A phenylalanine juts from a helix of our target, an Hpt domain-containing protein from Arthrobacter, with glutamates flanking its ring. This mix of grease and negative charge forms one end of the binding site, which continues along the helix to a patch of alanine, leucine and valine.

The target sequence: MQQPILDRAAFSRLVTNLGSFERAASAVSDFTFRLDERILLIEHTVDGSDDHAWRSAVQGLRTAAATAGAGRIAATAAMLLEPGARDAHTARGLIDQLRSDGRVFTLAHSALREELAFASELTSRRRP

The starting design, a 71-residue minibinder: DDDDDEIEDAARRLYKIDKLRELMRLLEQLANADDPEEKKEIIKQIEDQIRDLGDPEIASAFLEVIEDFRN

This is the structural model for those sequences.
């Protein structure tokens, strides 16, 4: 028990930095659309000899996830950076966890978008 | 008439949002649970509640997600 599925403070920072809820929500949606590609890159570099490529792929995901408010994904990525995590069996388990974390986060983001859409519609209806 | 329809639409949307909030609370508990029996109970509660959501696409998404925690 450690990380929220969706870090609302991180989302609030995105709203501030991007200037609107819509832009922040779109940025998070872009993160979720590219998540499979990032995970595939990690899978492709795990068996290779290029430790830099491996660490760069994992760190890229960690940073993007933290920015998007996906704290569980960021934490699992951090575990992949620990010594010994590149062991094929260990890495496979953590990659499977990344995929599961991704599905959970995507659902949480969809629920947040439903909430925001309703709030926006309610405000518009008050102004007929 | 139009005002009554809009009030009914808002009520349906509010019910859905409240249900989604409860489902997300349960999913948060599931994601943090370590005990297999606790996981089973939370999954059961999620399965029971998604039937009342009235959104088959979101319900399907919840079913897909909770499968990750059965295994």
């Amino acid at each position: 028990m450690q990380q929220p599925i969706l870090d609302r403070a991180a989302f609030s920072r995105l709203v501030t930095n991007l200037g609107s809820f819509e832009r922040a929500a779109s940025a998070v949606s872009d993160f979720t659309f590219r998540l499979d590609e990032r995970i595939l890159l990690i899978e492709h570099t795990v068996d290779g000899s290029d430790d830099h490529a491996w660490r760069s792929a994992v760190q890229g995901l960690r940073t993007a996830a933290a920015t998007a408010g996906a704290g569980r994904i960021a934490a699992t990525a951090a575990m992949l950076l620990e010594p010994g995590a590149r062991d094929a069996h260990t890495a496979r388990g953590l990659i499977d966890q990344l995929r599961s974390d991704g599905r959970v986060f995507t659902l949480a983001h969809s629920a947040l978008r439903e909430e925001l859409a309703f709030a926006s519609e309610l405000t518009s209806r008050r102004r007929p | 008439d139009d005002d009554d329809d809009e009030i009914e639409d808002a009520a349906r949307r509010l019910y859905k949002i409240d249900k989604l909030r409860e489902l997300m609370r349960l999913l948060e508990q599931l994601a943090n649970a370590d005990d297999p029996e606790e996981k089973k109970e939370i999954i059961k509660q999620i399965e029971d509640q998604i039937r009342d959501l009235g959104d088959p696409e979101i319900a399907s998404a919840f079913l897909e997600v909770i499968e990750d925690f059965r295994n």

The binder's first helix runs past that phenylalanine, target F118, while its third helix lies against target R103, V104 and L107. Each mutant is made from the working design, the best so far, and compared with it. All structures and effects on binding here come from computation, and none has been measured.

Q: Binder R13, in helix 1, rests against target F118 and forms a salt bridge with target E121. What does R13T do?

A: It is predicted to diminish binding. Threonine still touches F118, but the salt bridge is gone. Arginine can lay its long stem against a ring while its charged tip reaches an acid, and a short, neutral side chain probably does only half that job.

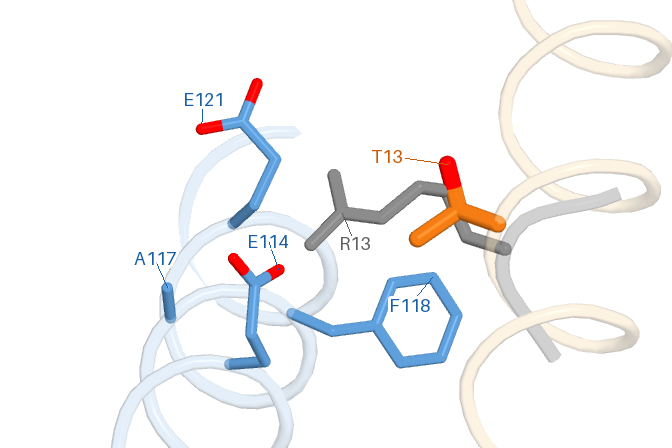
R13T beside target E114, A117, F118 and E121, with the old side chain in gray, the new one in orange and target residues in blue. The close-ups each come from a single predicted structure, whose polar contacts are dashed; the text counts only contacts that most of the models share.

Q: Two turns along, binder R21 pairs with target E115. How does R21K fare?

A: Predicted binding is essentially unchanged, and the working design keeps R21. Lysine preserves the salt bridge and also lies against E115, suggesting that either long, positive side chain can serve.

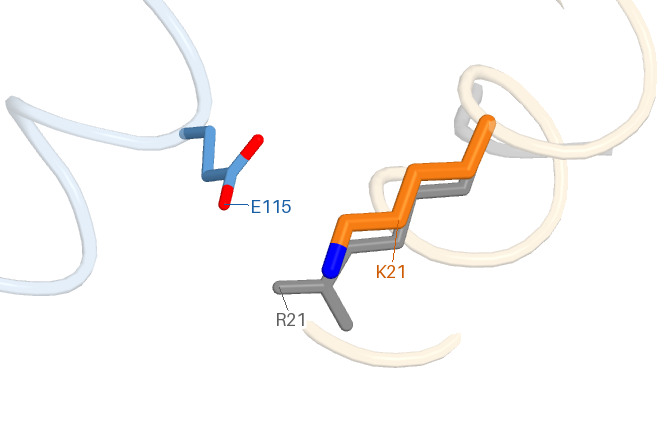
R21K next to target E115.

Q: Binder L14, also in helix 1, leans on target F118. What happens with L14I?

A: The substitution makes no appreciable difference to predicted binding, so L14 stays. Isoleucine meets the same ring, which seems indifferent to where this side chain branches.

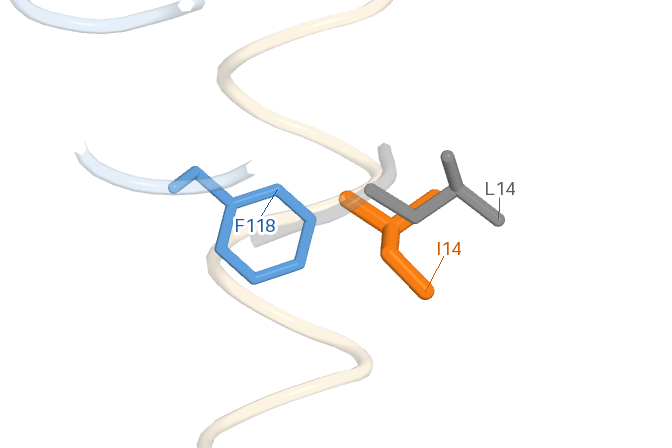
L14I alongside target F118.

Q: Back at binder R13, with its contacts to target F118 and E121, what about R13P?

A: This mutant is predicted to diminish binding. Like threonine, proline keeps the F118 contact and loses the salt bridge. It may also strain the helix, but the missing charge is the explanation that fits both mutants.

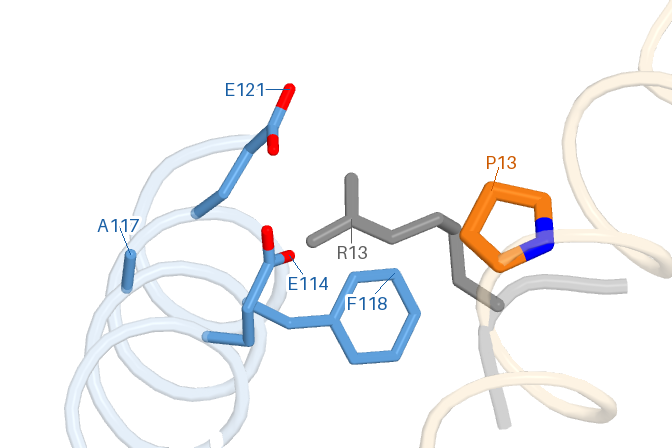
R13P with target E114, A117, F118 and E121.

Q: In helix 3, binder F69 sits against target V104. What is the effect of F69L?

A: The smaller side chain is predicted to diminish binding. Leucine still reaches V104, so the contacts alone don't explain the drop. Perhaps the broad aromatic ring covers the valine more fully.

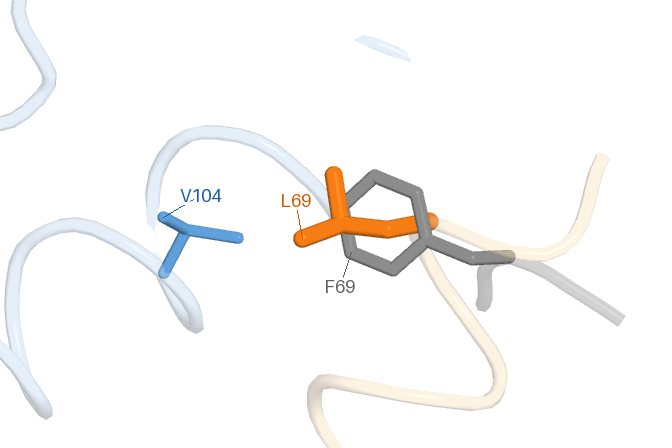
F69L beside target V104.

Q: What does R21N do at the binder position that bridges to target E115?

A: Asparagine here is predicted to diminish binding. It only grazes E115, and the hydrogen bond from binder E28 to the backbone of target I5 disappears too, although binder R13 gains a salt bridge with target E114. Since lysine was tolerated, the likely trouble is the loss of charge and reach.

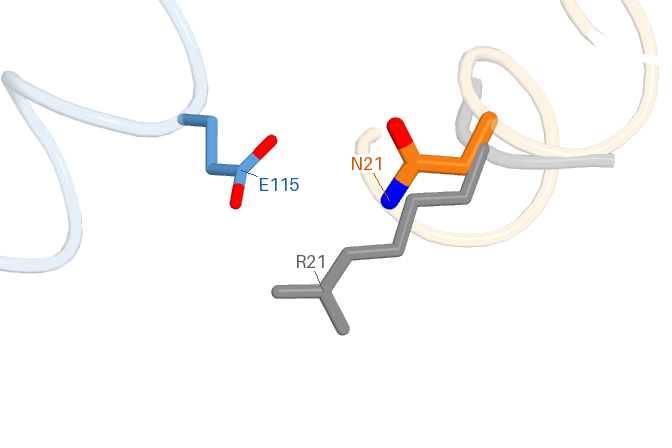
R21N near target E115.

Q: Binder A10 just brushes target F118, and R13 contacts F118 and E121. In helix 3, binder D68 hydrogen-bonds to target S100 and forms a salt bridge with target R103. What comes of combining A10W, R13Y and D68N?

A: Together they are predicted to diminish binding sharply, and the mutant cannot be placed on the target with confidence. Removing the charges behind salt bridges on both helices while adding bulky rings could account for this, but no single substitution can be blamed.

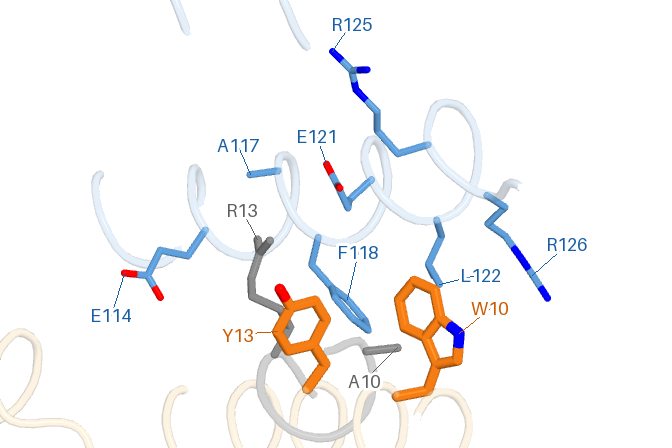
R13Y and A10W amid target residues including F118, E121, L122 and R125.

Q: Binder V65, in helix 3, nestles among target R103, V104 and L107. How does V65I turn out?

A: The substitution is predicted to diminish binding. Isoleucine has the same neighbours, so the cause is not evident from the contacts. The space may already be snug around valine, leaving little room for another carbon.

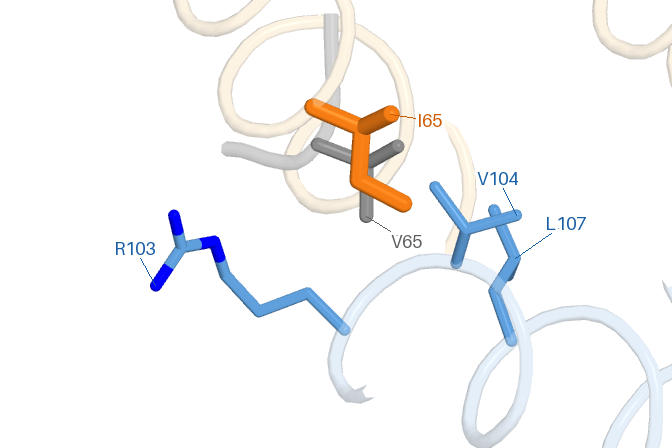
V65I with target R103, V104 and L107.

Q: Toward the end of helix 1, binder L27 touches target I5 and V104. What about L27V?

A: Predicted binding holds about level, and L27 remains. Valine keeps V104 but loses I5, and binder E28 gives up its hydrogen bond to the I5 backbone. Meanwhile, binder L20 picks up target A111 and binder M24 picks up target L107, so gains and losses may roughly cancel.

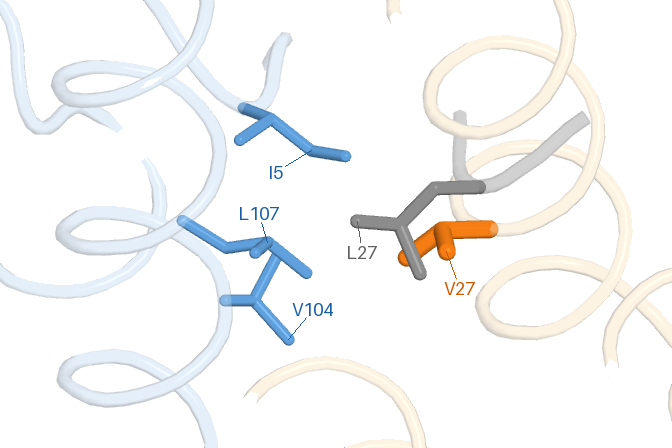
L27V near target I5, V104 and L107.

Q: Binder R21 is still paired with target E115. What happens with R21Y?

A: Tyrosine is predicted to diminish binding drastically, leaving no reliable model of the complex. Like asparagine, it has no positive charge to offer E115, and its stiff ring may also be hard to fit where flexible arginine and lysine sit comfortably.

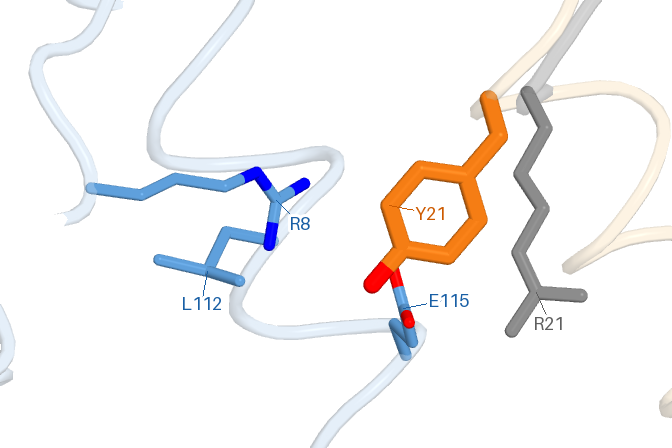
R21Y, laid onto the working design's pose, with target R8, L112 and E115.

Q: Binder A10, early in helix 1, makes only glancing contact with target F118. What does A10L do?

A: It is predicted to boost binding, and this mutant becomes the working design. Leucine extends to target R125, though binder L27 loses touch with target V104. The gain plausibly comes from filling space that alanine left empty, since an arginine's stem offers a useful surface to a nonpolar neighbour.

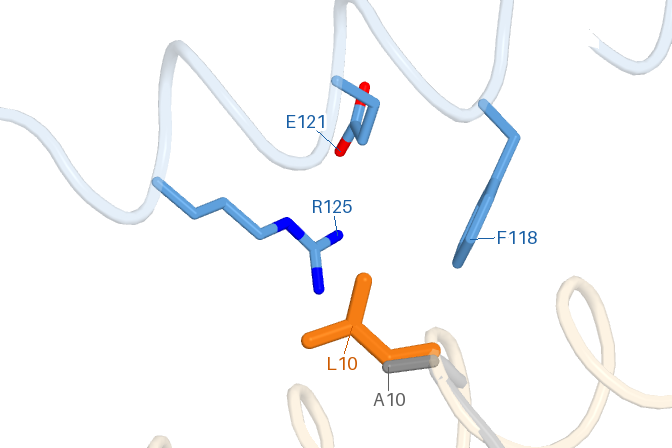
A10L beside target F118, E121 and R125.

Q: In helix 3, binder A61 scarcely reaches target L107. How does A61Q fare?

A: Glutamine is predicted to boost binding and joins L10 in the working design. It settles against L107, probably covering the leucine with its methylene groups while its polar amide stays in contact with water.

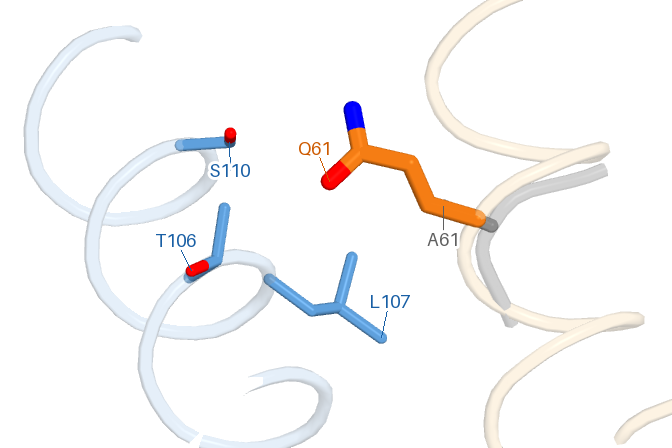
A61Q with target T106, L107 and S110.

Q: In helix 1, binder D9 lies near the like charge of target E121, and L14 touches target F118. In helix 3, binder I58 rests on target E114. What is the result of D9P, L14E and I58L together?

A: The trio is predicted to boost binding, and all three carry forward. P9 lightly brushes target R125, E14 retains the F118 contact, and L58 stays against E114. Binder L10 now meets F118 as well. Relief of the repulsion from E121 and a better seat for L10 are both plausible reasons, but the credit cannot be divided among the substitutions.

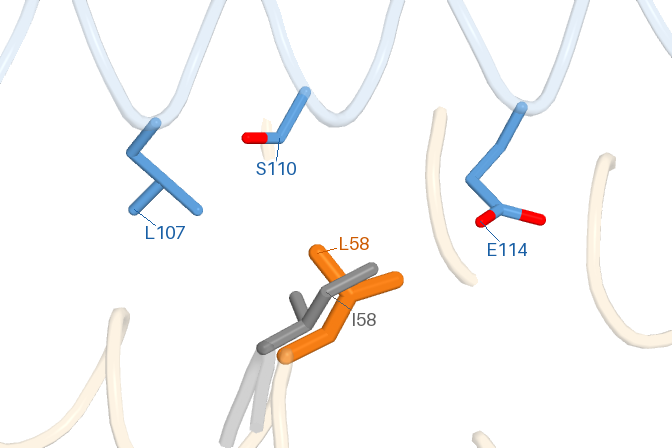
I58L near target L107, S110 and E114.

Q: Along helix 1, binder R13 contacts target F118 and E121, I17 lies across E114, E115 and F118, and L20 touches A111 and E114. What do R13T, I17H and L20A do in combination?

A: They are predicted to diminish binding severely, and no trustworthy binding arrangement emerges. R13T was unfavorable alone in an earlier design. Making position 17 more polar and position 20 smaller may further erode the helix's nonpolar face, though neither change is tested separately.

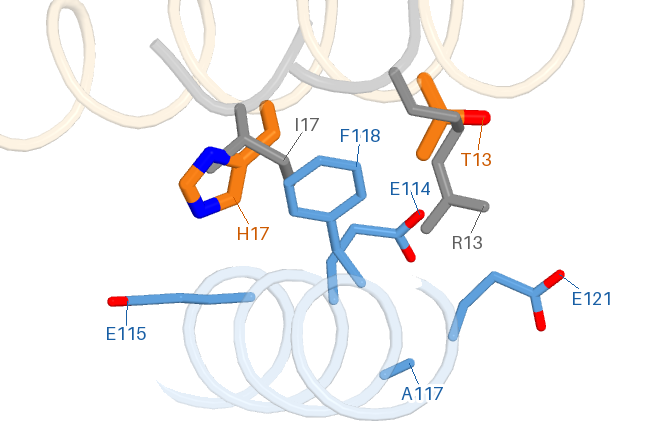
I17H and R13T with target E114, E115, A117, F118 and E121.

Q: Binder F62, in helix 3, presses against target L107. What about F62W?

A: The larger ring is predicted to diminish binding greatly. Tryptophan still touches L107, and binder M24 gains target I5. However, binder L20 loses target A111, while binder L58 and the like-charged loop residue D55 both part from target E114. The extra bulk seems to shift the binder out of its close fit.

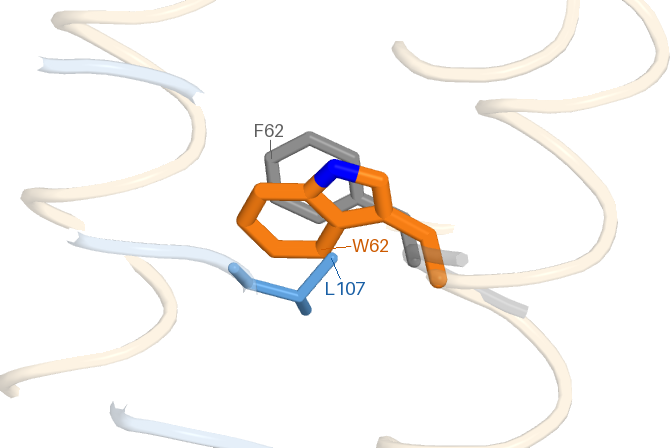
F62W beside target L107.

Q: Binder R13 and I17 contact target F118 and its neighbouring glutamates, while binder L27 now touches target I5 and L107. How do R13T, I17H and L27A fare together?

A: A steep fall is the result: the combination is predicted to diminish binding so much that the binder's placement is uncertain. R13T and I17H also appeared in the mutant with L20A, which casts suspicion on that pair. Still, alanine at 27 removes more nonpolar surface than the tolerated valine did, and may contribute.

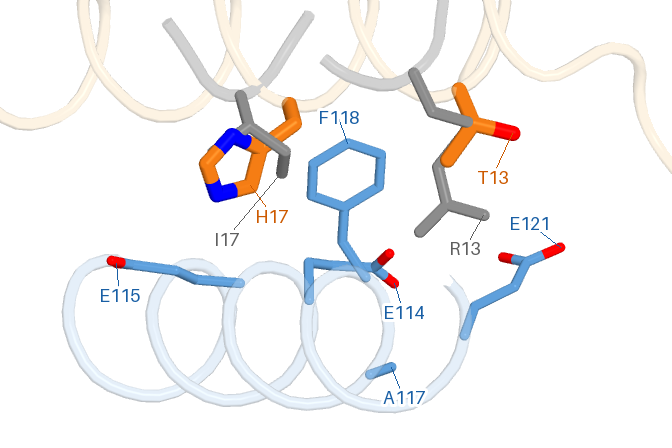
I17H and R13T amid target E114, E115, A117, F118 and E121.

The best design overall carries D9P, A10L, L14E, I58L and A61Q. It is predicted to bind far better than the starting design, with a confidently modelled interface.

The final sequence: DDDDDEIEPLARREYKIDKLRELMRLLEQLANADDPEEKKEIIKQIEDQIRDLGDPELASQFLEVIEDFRN

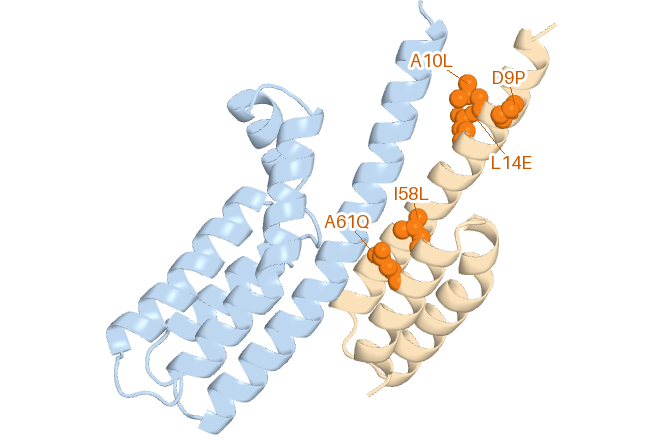
The final complex, with the target in pale blue, the binder in pale orange and the side chains that differ from the start as orange spheres.

For this target, the predictions favor a first helix that combines nonpolar cover with long, positive side chains. Binder R13 should reach target E121, and arginine or lysine at 21 should meet target E115. Binder K16 pairs with target E114 throughout the working designs, though it was never varied. Leucine suits position 10, where it ends up against target F118, L122 and R125. Binder I17, L20 and M24 continue the nonpolar stripe, while positions 14 and 27 allow some latitude.

On the third helix, the predictions favor closely matched sizes around target V104 and L107: phenylalanine at 62 and 69, valine at 65, and glutamine over alanine at 61. Binder D68 supplies polar contacts to target S100 and R103, although its contribution was not isolated. The changes they disfavor are removing the positive charge at 13 or 21, enlarging 62 or 65, and shrinking 69. The most promising places to add bulk appear to be those where a small side chain falls just short of the target.